The target was the beta subunit of indolpyruvate ferredoxin oxidoreductase (IOR) from Thermoplasma.

Target sequence: MESLNLLIAGVGGQGIITMGKMLATAADLAGVKVIVSETHGLSQRGGSVAVHVRMGNVYAPLIERGKADYIIGLEASEAVRNLSYAGPNTKFIINKNLIKPVLPKVMPATLDEVFEALKDYQVYHIDAETIAAESGNRKGSNAVLLGYMYSINAFRTLKISVNNFLQAMVSESNKACFRAGIGVNRLTDLTNSH

Starting minibinder sequence: MTKKEIFEEGKKELLKMISGEEQEKFLKDMENFKEFLKEESEKSNPPISEDDLVAFQMYFMYQYFKEKFDNPEIKKLAKRYFKIFQNA

Predicted structure:
Amino acid sequence: MESLNLLIAGVGGQGIITMGKMLATAADLAGVKVIVSETHGLSQRGGSVAVHVRMGNVYAPLIERGKADYIIGLEASEAVRNLSYAGPNTKFIINKNLIKPVLPKVMPATLDEVFEALKDYQVYHIDAETIAAESGNRKGSNAVLLGYMYSINAFRTLKISVNNFLQAMVSESNKACFRAGIGVNRLTDLTNSH
Amino acid sequence: MTKKEIFEEGKKELLKMISGEEQEKFLKDMENFKEFLKEESEKSNPPISEDDLVAFQMYFMYQYFKEKFDNPEIKKLAKRYFKIFQNA
Repeated sequence: MESLNLLIAGVGGQGIITMGKMLATAADLAGVKVIVSETHGLSQRGGSVAVHVRMGNVYAPLIERGKADYIIGLEASEAVRNLSYAGPNTKFIINKNLIKPVLPKVMPATLDEVFEALKDYQVYHIDAETIAAESGNRKGSNAVLLGYMYSINAFRTLKISVNNFLQAMVSESNKACFRAGIGVNRLTDLTNSH
Repeated sequence: MTKKEIFEEGKKELLKMISGEEQEKFLKDMENFKEFLKEESEKSNPPISEDDLVAFQMYFMYQYFKEKFDNPEIKKLAKRYFKIFQNA
């Protein structure tokens, strides 16, 4: 059984911890070992949160430097703040959402700056906020992202099924967001522009 | 009306609003998506339910017509069937 290292980066209140819990539940339902660990950033922006989700043949709670398979930015700039976990084959999944820094003297990033910083990596991007709202759950951007990740085969090396994810999502509104996320990648003009 | 009936009626009405070439492309893209879902269902125990398969297809169709056609009447019709589907 292979291993999969996912780093979920954002700010408090974005459902980052909930996204990690949905992944852990889906992995448990599939009989896949999973370790989930939360860290809080020391950045001057304030409110930075990272969740390490390690699945499969894994033994330690935190991803080693350079060993992330995916870095998922629920807040786009937070993915860049976690570049130390990126190696040459790391793939980025960027929700096109920027949240104003908590501390008043910290300058906000722009999406152009985020994509420039990631120019040498394979980057997927999505407006999960709009998709979640259109699917009937403004708070479901994390479920949209999980559906999107499934559709790009992020879990290919593990035997985690669509039904494992649907069962991990308690509400019908989160299931709707997951379904929407799966469909997005099949709209051929929305993939891999970077 | 069942969710399946709403989806099929929406598909029928949306197809009437686009050219034959655009119809062929949509049907091919929908068939590719259905094949993806069939493959995922075969990996799953239990298989993906019929209700979930219909829901996946409805969401795909809504996003497709909303994104691929710059016509307000198409977008309005797609949104109407999507809302009816969600409330069924």

All structures and binding effects described here were computed, and none has been tested by experiment.

The first variant combined Y62F in the binder's third helix with F82Y in its fourth, and it was predicted to bind better. Tyr62 had made no steady contact, whereas Phe62, lacking the hydroxyl, rested against the target's Glu134. Tyr82, like the phenylalanine before it, only grazed target residues Glu134 and Ser135. Neither change was tried alone, so neither could take the credit. Both were carried into the parent sequence, the running best on which each new variant was built.

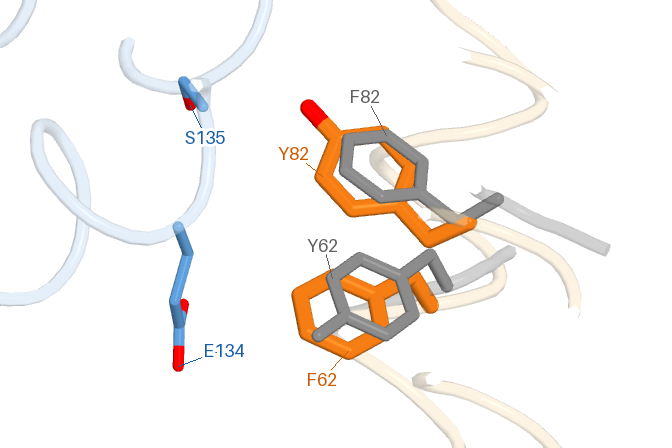
Y62F and F82Y beside target residues Glu134 and Ser135, with old side chains in gray, new ones in orange and the target's in blue. Each close-up shows one of several predicted models, with close polar atoms joined by dashes; the text follows the consensus of the predictions, so the two can differ.

A55D, in the third helix, gave a predicted loss. Ala55 had lain against the target's Arg179. Aspartate kept that contact and added a salt bridge, but it also brought a negative charge close to the target's Glu172. The repulsion may have outweighed the attraction, since a new charge feels all its neighbors. Alanine stayed.

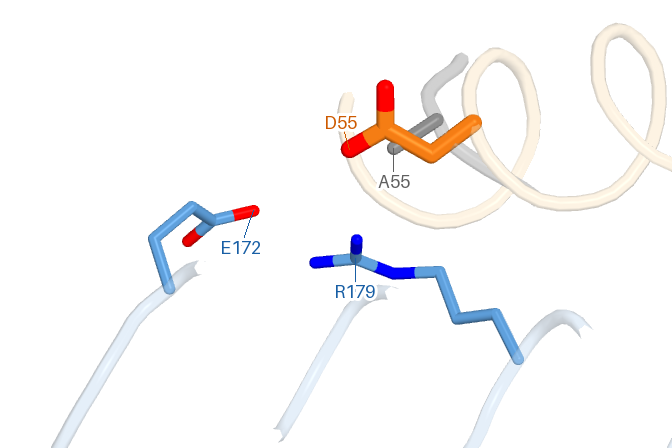
A55D with the target's Glu172 and Arg179.

With E40F, in the second helix, the modelled interface deteriorated. Glu40 had touched the target's Tyr150 and Val162 and formed a hydrogen bond to that tyrosine. Phenylalanine touched both and reached the target's Ile182 as well, but it could not make the hydrogen bond, and the binder's Phe56 lost contact with Val162. The extra hydrophobic surface apparently did not repay those losses.

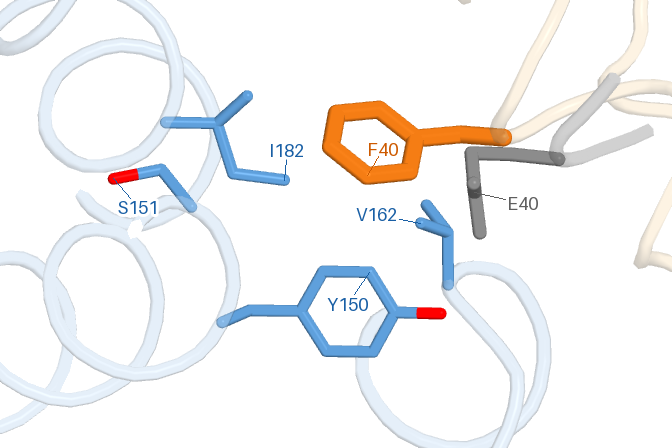
E40F among target residues Tyr150, Ser151, Val162 and Ile182.

F56Q, in the third helix, was predicted to be strongly deleterious. Phe56 had nestled against the target's Val162, Arg179 and Ile182. The variant could not be placed reliably on the target, so there were no new contacts to inspect. A flexible, polar amide was probably a poor substitute for a broad ring on this largely hydrophobic patch.

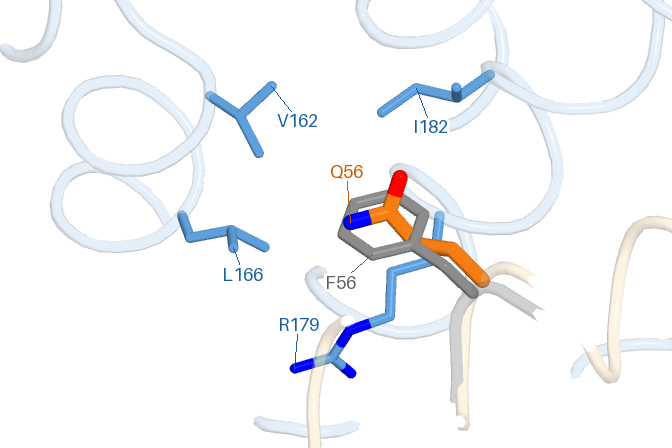
F56Q with target residues Val162, Leu166, Arg179 and Ile182.

The next variant paired E40F with S44Q, in the loop after the second helix, and was predicted to bind far worse. In the parent sequence, Glu40 had hydrogen-bonded to the target's Tyr150, and Ser44 had sat against the target's Asn163. No dependable binding arrangement emerged for the variant. The loss exceeded that from E40F alone, suggesting that the longer loop side chain added harm, at least in this combination.

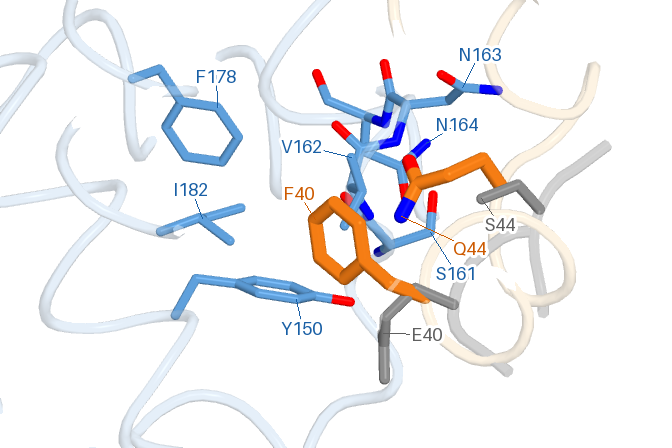
E40F and S44Q laid onto the earlier design's pose, near target residues including Tyr150, Val162 and Asn163.

F60S, in the third helix, was predicted to bind worse. Phe60 had only brushed the target's Gly183 in the parent sequence, while serine hydrogen-bonded to that residue's backbone and touched the target's Leu187. These local contacts did not explain the result. Elsewhere, the binder's Phe36 lost contact with the target's Ile182, so the large ring at position 60 may have supported the surrounding packing.

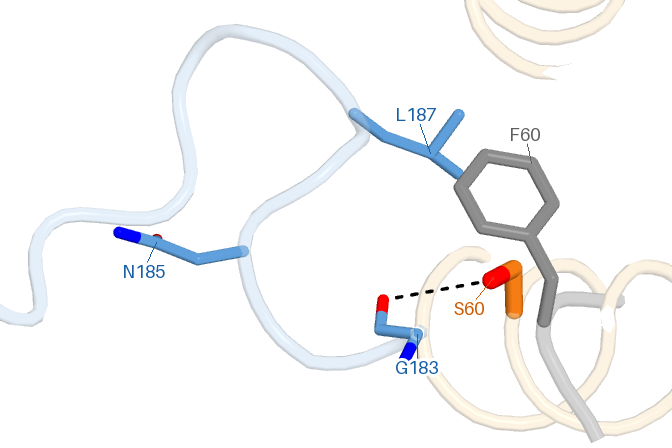
F60S beside the target's Gly183, Asn185 and Leu187.

F36Y, in the second helix, produced a large predicted gain. Phe36 had leaned on the target's Ile182, and tyrosine kept that contact while also reaching Arg186. Farther away, the binder's Ser44 gained a hydrogen bond to the target's Ser161, and binder residues Asp52 and Tyr59 met target residues Leu166 and Gly183, respectively. The added hydroxyl showed no hydrogen bond of its own to the target, so the benefit may have come from better seating of the whole binder. Tyr36 joined the parent sequence.

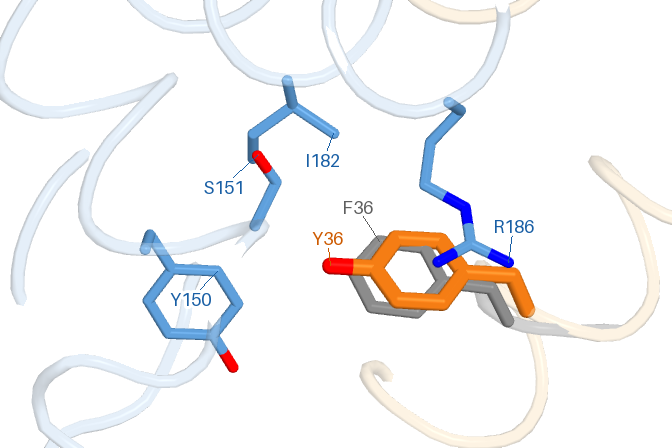
F36Y with target residues Tyr150, Ser151, Ile182 and Arg186.

Y64Q, in the third helix, was predicted to be deleterious. Both side chains touched the target's Leu187, but an aromatic ring probably covered that leucine better than an amide could. Other contacts shifted too: the binder's Phe33 and Phe60 gained some packing, while its Tyr59 parted from the target's Gly183 and Val184. Tyr64 was retained.

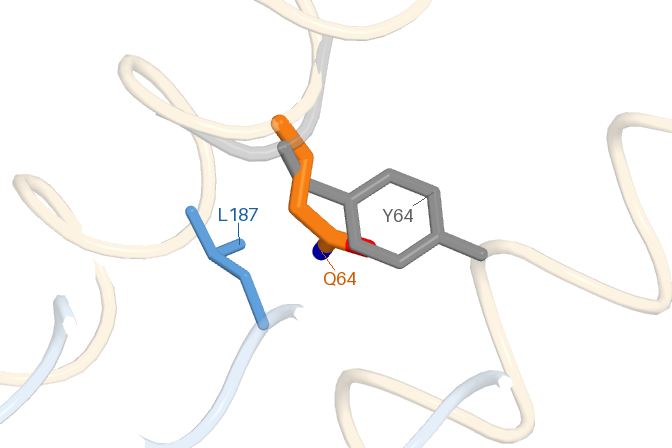
Y64Q next to the target's Leu187.

Combining Y36Q in the second helix with Y82M in the fourth gave a large predicted loss. In the parent sequence, Tyr36 had rested on the target's Ile182 and Arg186, and Tyr82 by now touched and hydrogen-bonded to the target's Ser135. With both rings gone, the complex could not be modelled with confidence. This variant alone could not show which change mattered.

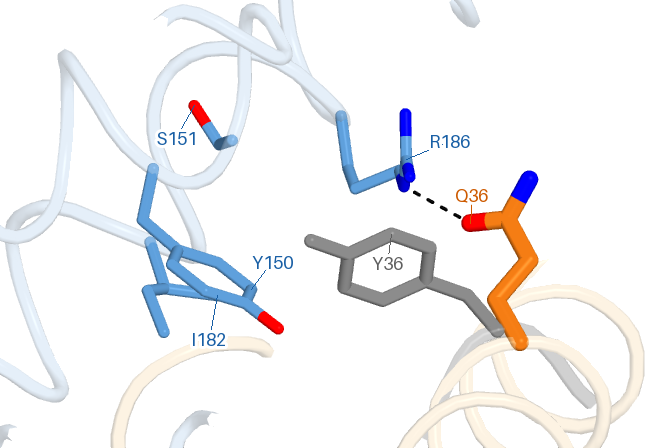
Y36Q from the paired variant, with target residues Tyr150, Ser151, Ile182 and Arg186.

Y36Q on its own was also predicted to bind far worse, again without a trustworthy placement on the target. Replacing Tyr36 was therefore enough for a large loss, and the effect of Y82M remained unknown. Glutamine offers a polar tip but no ring. Since tyrosine had also outperformed phenylalanine, the site beside the target's Ile182 and Arg186 seemed to favor an aromatic body and a hydroxyl together.

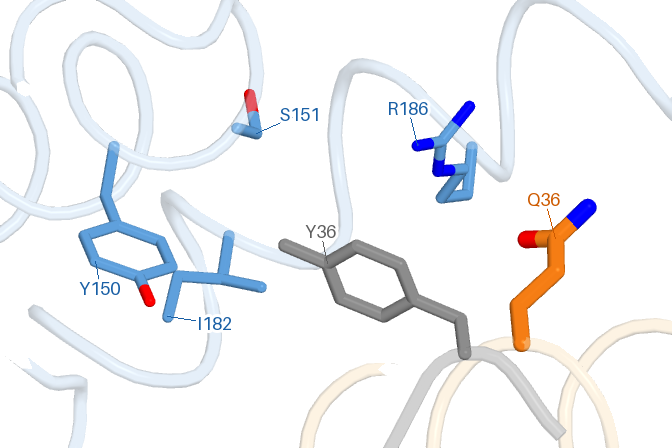
Y36Q alone, beside the target's Tyr150, Ser151, Ile182 and Arg186.

With Y59A, in the third helix, the modelled interface improved. Tyr59 had covered the target's Ala180, Gly183 and Val184, whereas alanine scarcely reached Ala180. However, the binder's Phe60 now settled against Gly183, and its Gln63 formed hydrogen bonds to the backbone of Ala180 and Val184. Some contacts disappeared, including the bond from the binder's Ser44 to the target's Ser161. Removing the bulky ring may have let the helix fit more closely, so a side chain that touched the target was not necessarily helping. Ala59 was carried forward.

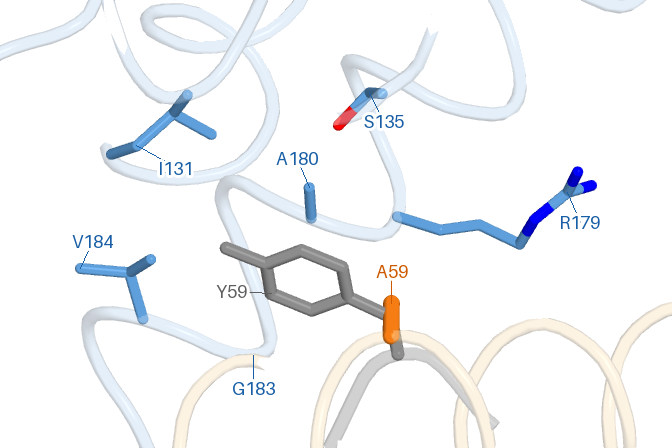
Y59A with target residues including Ala180, Gly183 and Val184.

K25M, in the second helix, was predicted to be neutral. Lys25 had made only glancing contact with the target's Leu190, and methionine lay against His194 at the very end of the target chain. Chain ends are often mobile, which may be why this contact brought no clear benefit. The parent sequence kept its lysine.

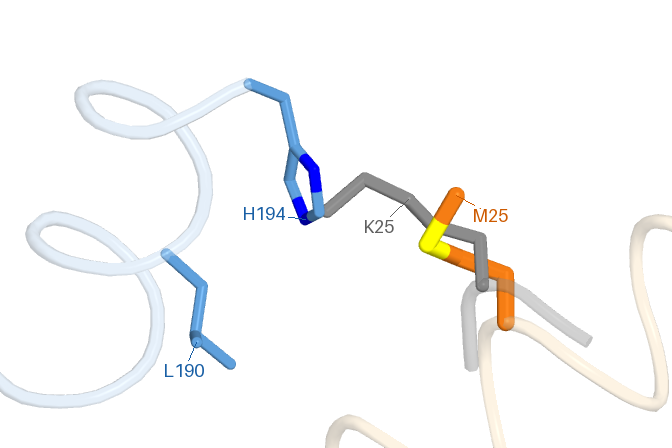
K25M near the target's Leu190 and His194.

Q63F, in the third helix, left predicted binding about the same. Glutamine had hydrogen-bonded to the target backbone at Ala180 and Val184. Phenylalanine gave up those bonds and instead spread across the target's Ile131, Glu134, Ala180 and Val184. Broader packing seemed roughly to balance the lost polar interactions, and the change was not adopted.

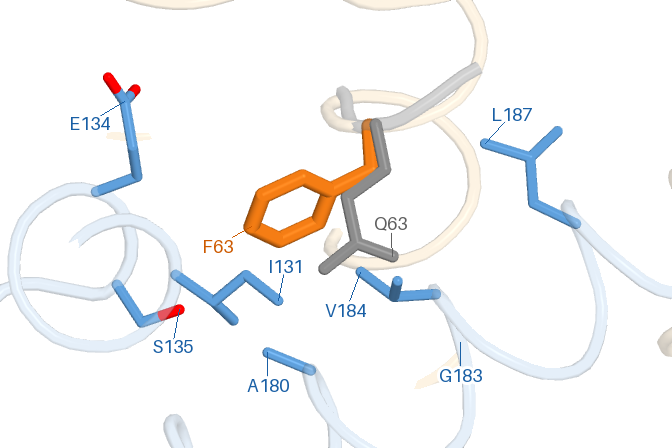
Q63F among target residues including Ile131, Glu134, Ala180 and Val184.

D52Q and K68L, made together in the third helix, were predicted to be strongly deleterious. Asp52 had formed a salt bridge with the target's Arg179, which glutamine replaced with a hydrogen bond while also touching the target's Leu166. Leu68 kept lysine's contacts with the target's Leu187 and Thr191. Meanwhile, the binder's Ser44 and Pro47 lost their hold on the target's Asn163, and its Tyr36 left the target's Ile182. Losing the charge pair was a plausible cause, but the two changes were never separated, and neither was kept.

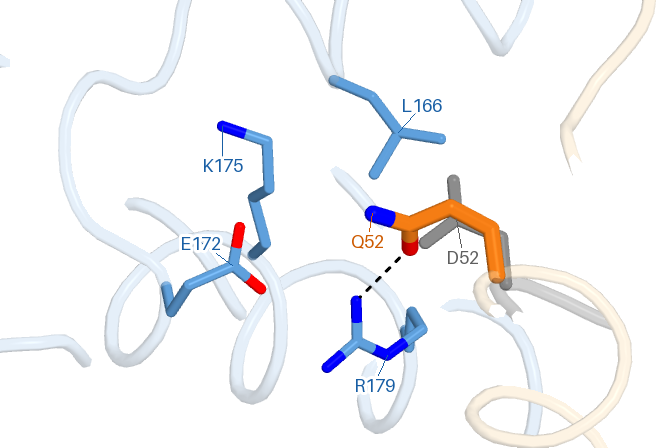
D52Q with target residues Leu166, Glu172, Lys175 and Arg179.

Q86N, in the fourth helix, made no appreciable difference to predicted binding. Gln86 had hydrogen-bonded to the backbone of the target's Glu134 and rested on Ser135. The shorter asparagine only skimmed these residues and the target's Ala176, suggesting that the bond contributed little. Glutamine remained.

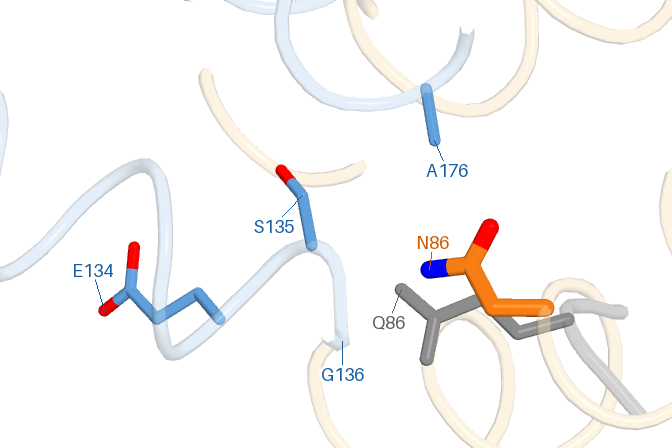
Q86N beside the target's Glu134, Ser135, Gly136 and Ala176.

The best design overall thus carried F36Y, Y59A, Y62F and F82Y, and it was predicted to bind far better than the starting design, with a confidently modelled interface.

Final sequence: MTKKEIFEEGKKELLKMISGEEQEKFLKDMENFKEYLKEESEKSNPPISEDDLVAFQMAFMFQYFKEKFDNPEIKKLAKRYYKIFQNA

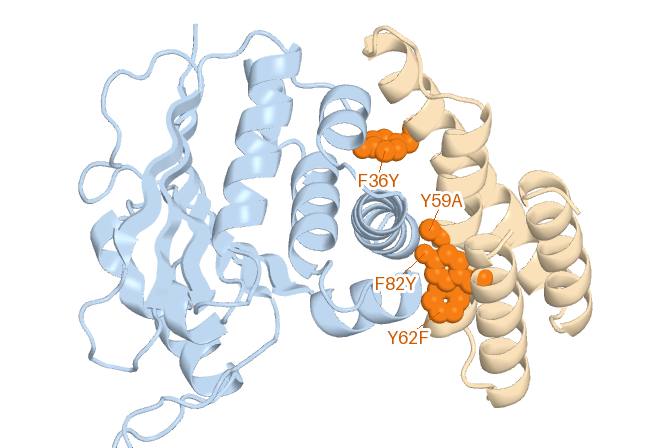
The whole final complex, with the target in pale blue, the binder in pale orange and the side chains that differ from the start as orange spheres.

Taken together, the predictions favored a binder that laid aromatic side chains along the target helix bearing Arg179, Ile182, Arg186 and Leu187. The strongest evidence was for the binder's Tyr36 and Phe56, followed by Phe60 and Tyr64. Position 59 was the exception, where a small alanine did better than tyrosine. Phe62 and Tyr82, facing the target's Glu134 and Ser135, were favored as a pair.

Around that core, the preferred models kept the binder's Glu40 bonded to the target's Tyr150, its Asp52 paired with the target's Arg179, and the loop holding Ser44, Pro46 and Pro47 against the target's Asn163, although the evidence for Asp52 and Ser44 came only from combined changes. Binder position 63 accepted either an amide or a ring, and positions 25 and 86 tolerated the replacements tried. The predictions argued against swapping the core rings for glutamine or serine, trading Glu40 for phenylalanine, and placing a negative charge at position 55, close to the target's Glu172.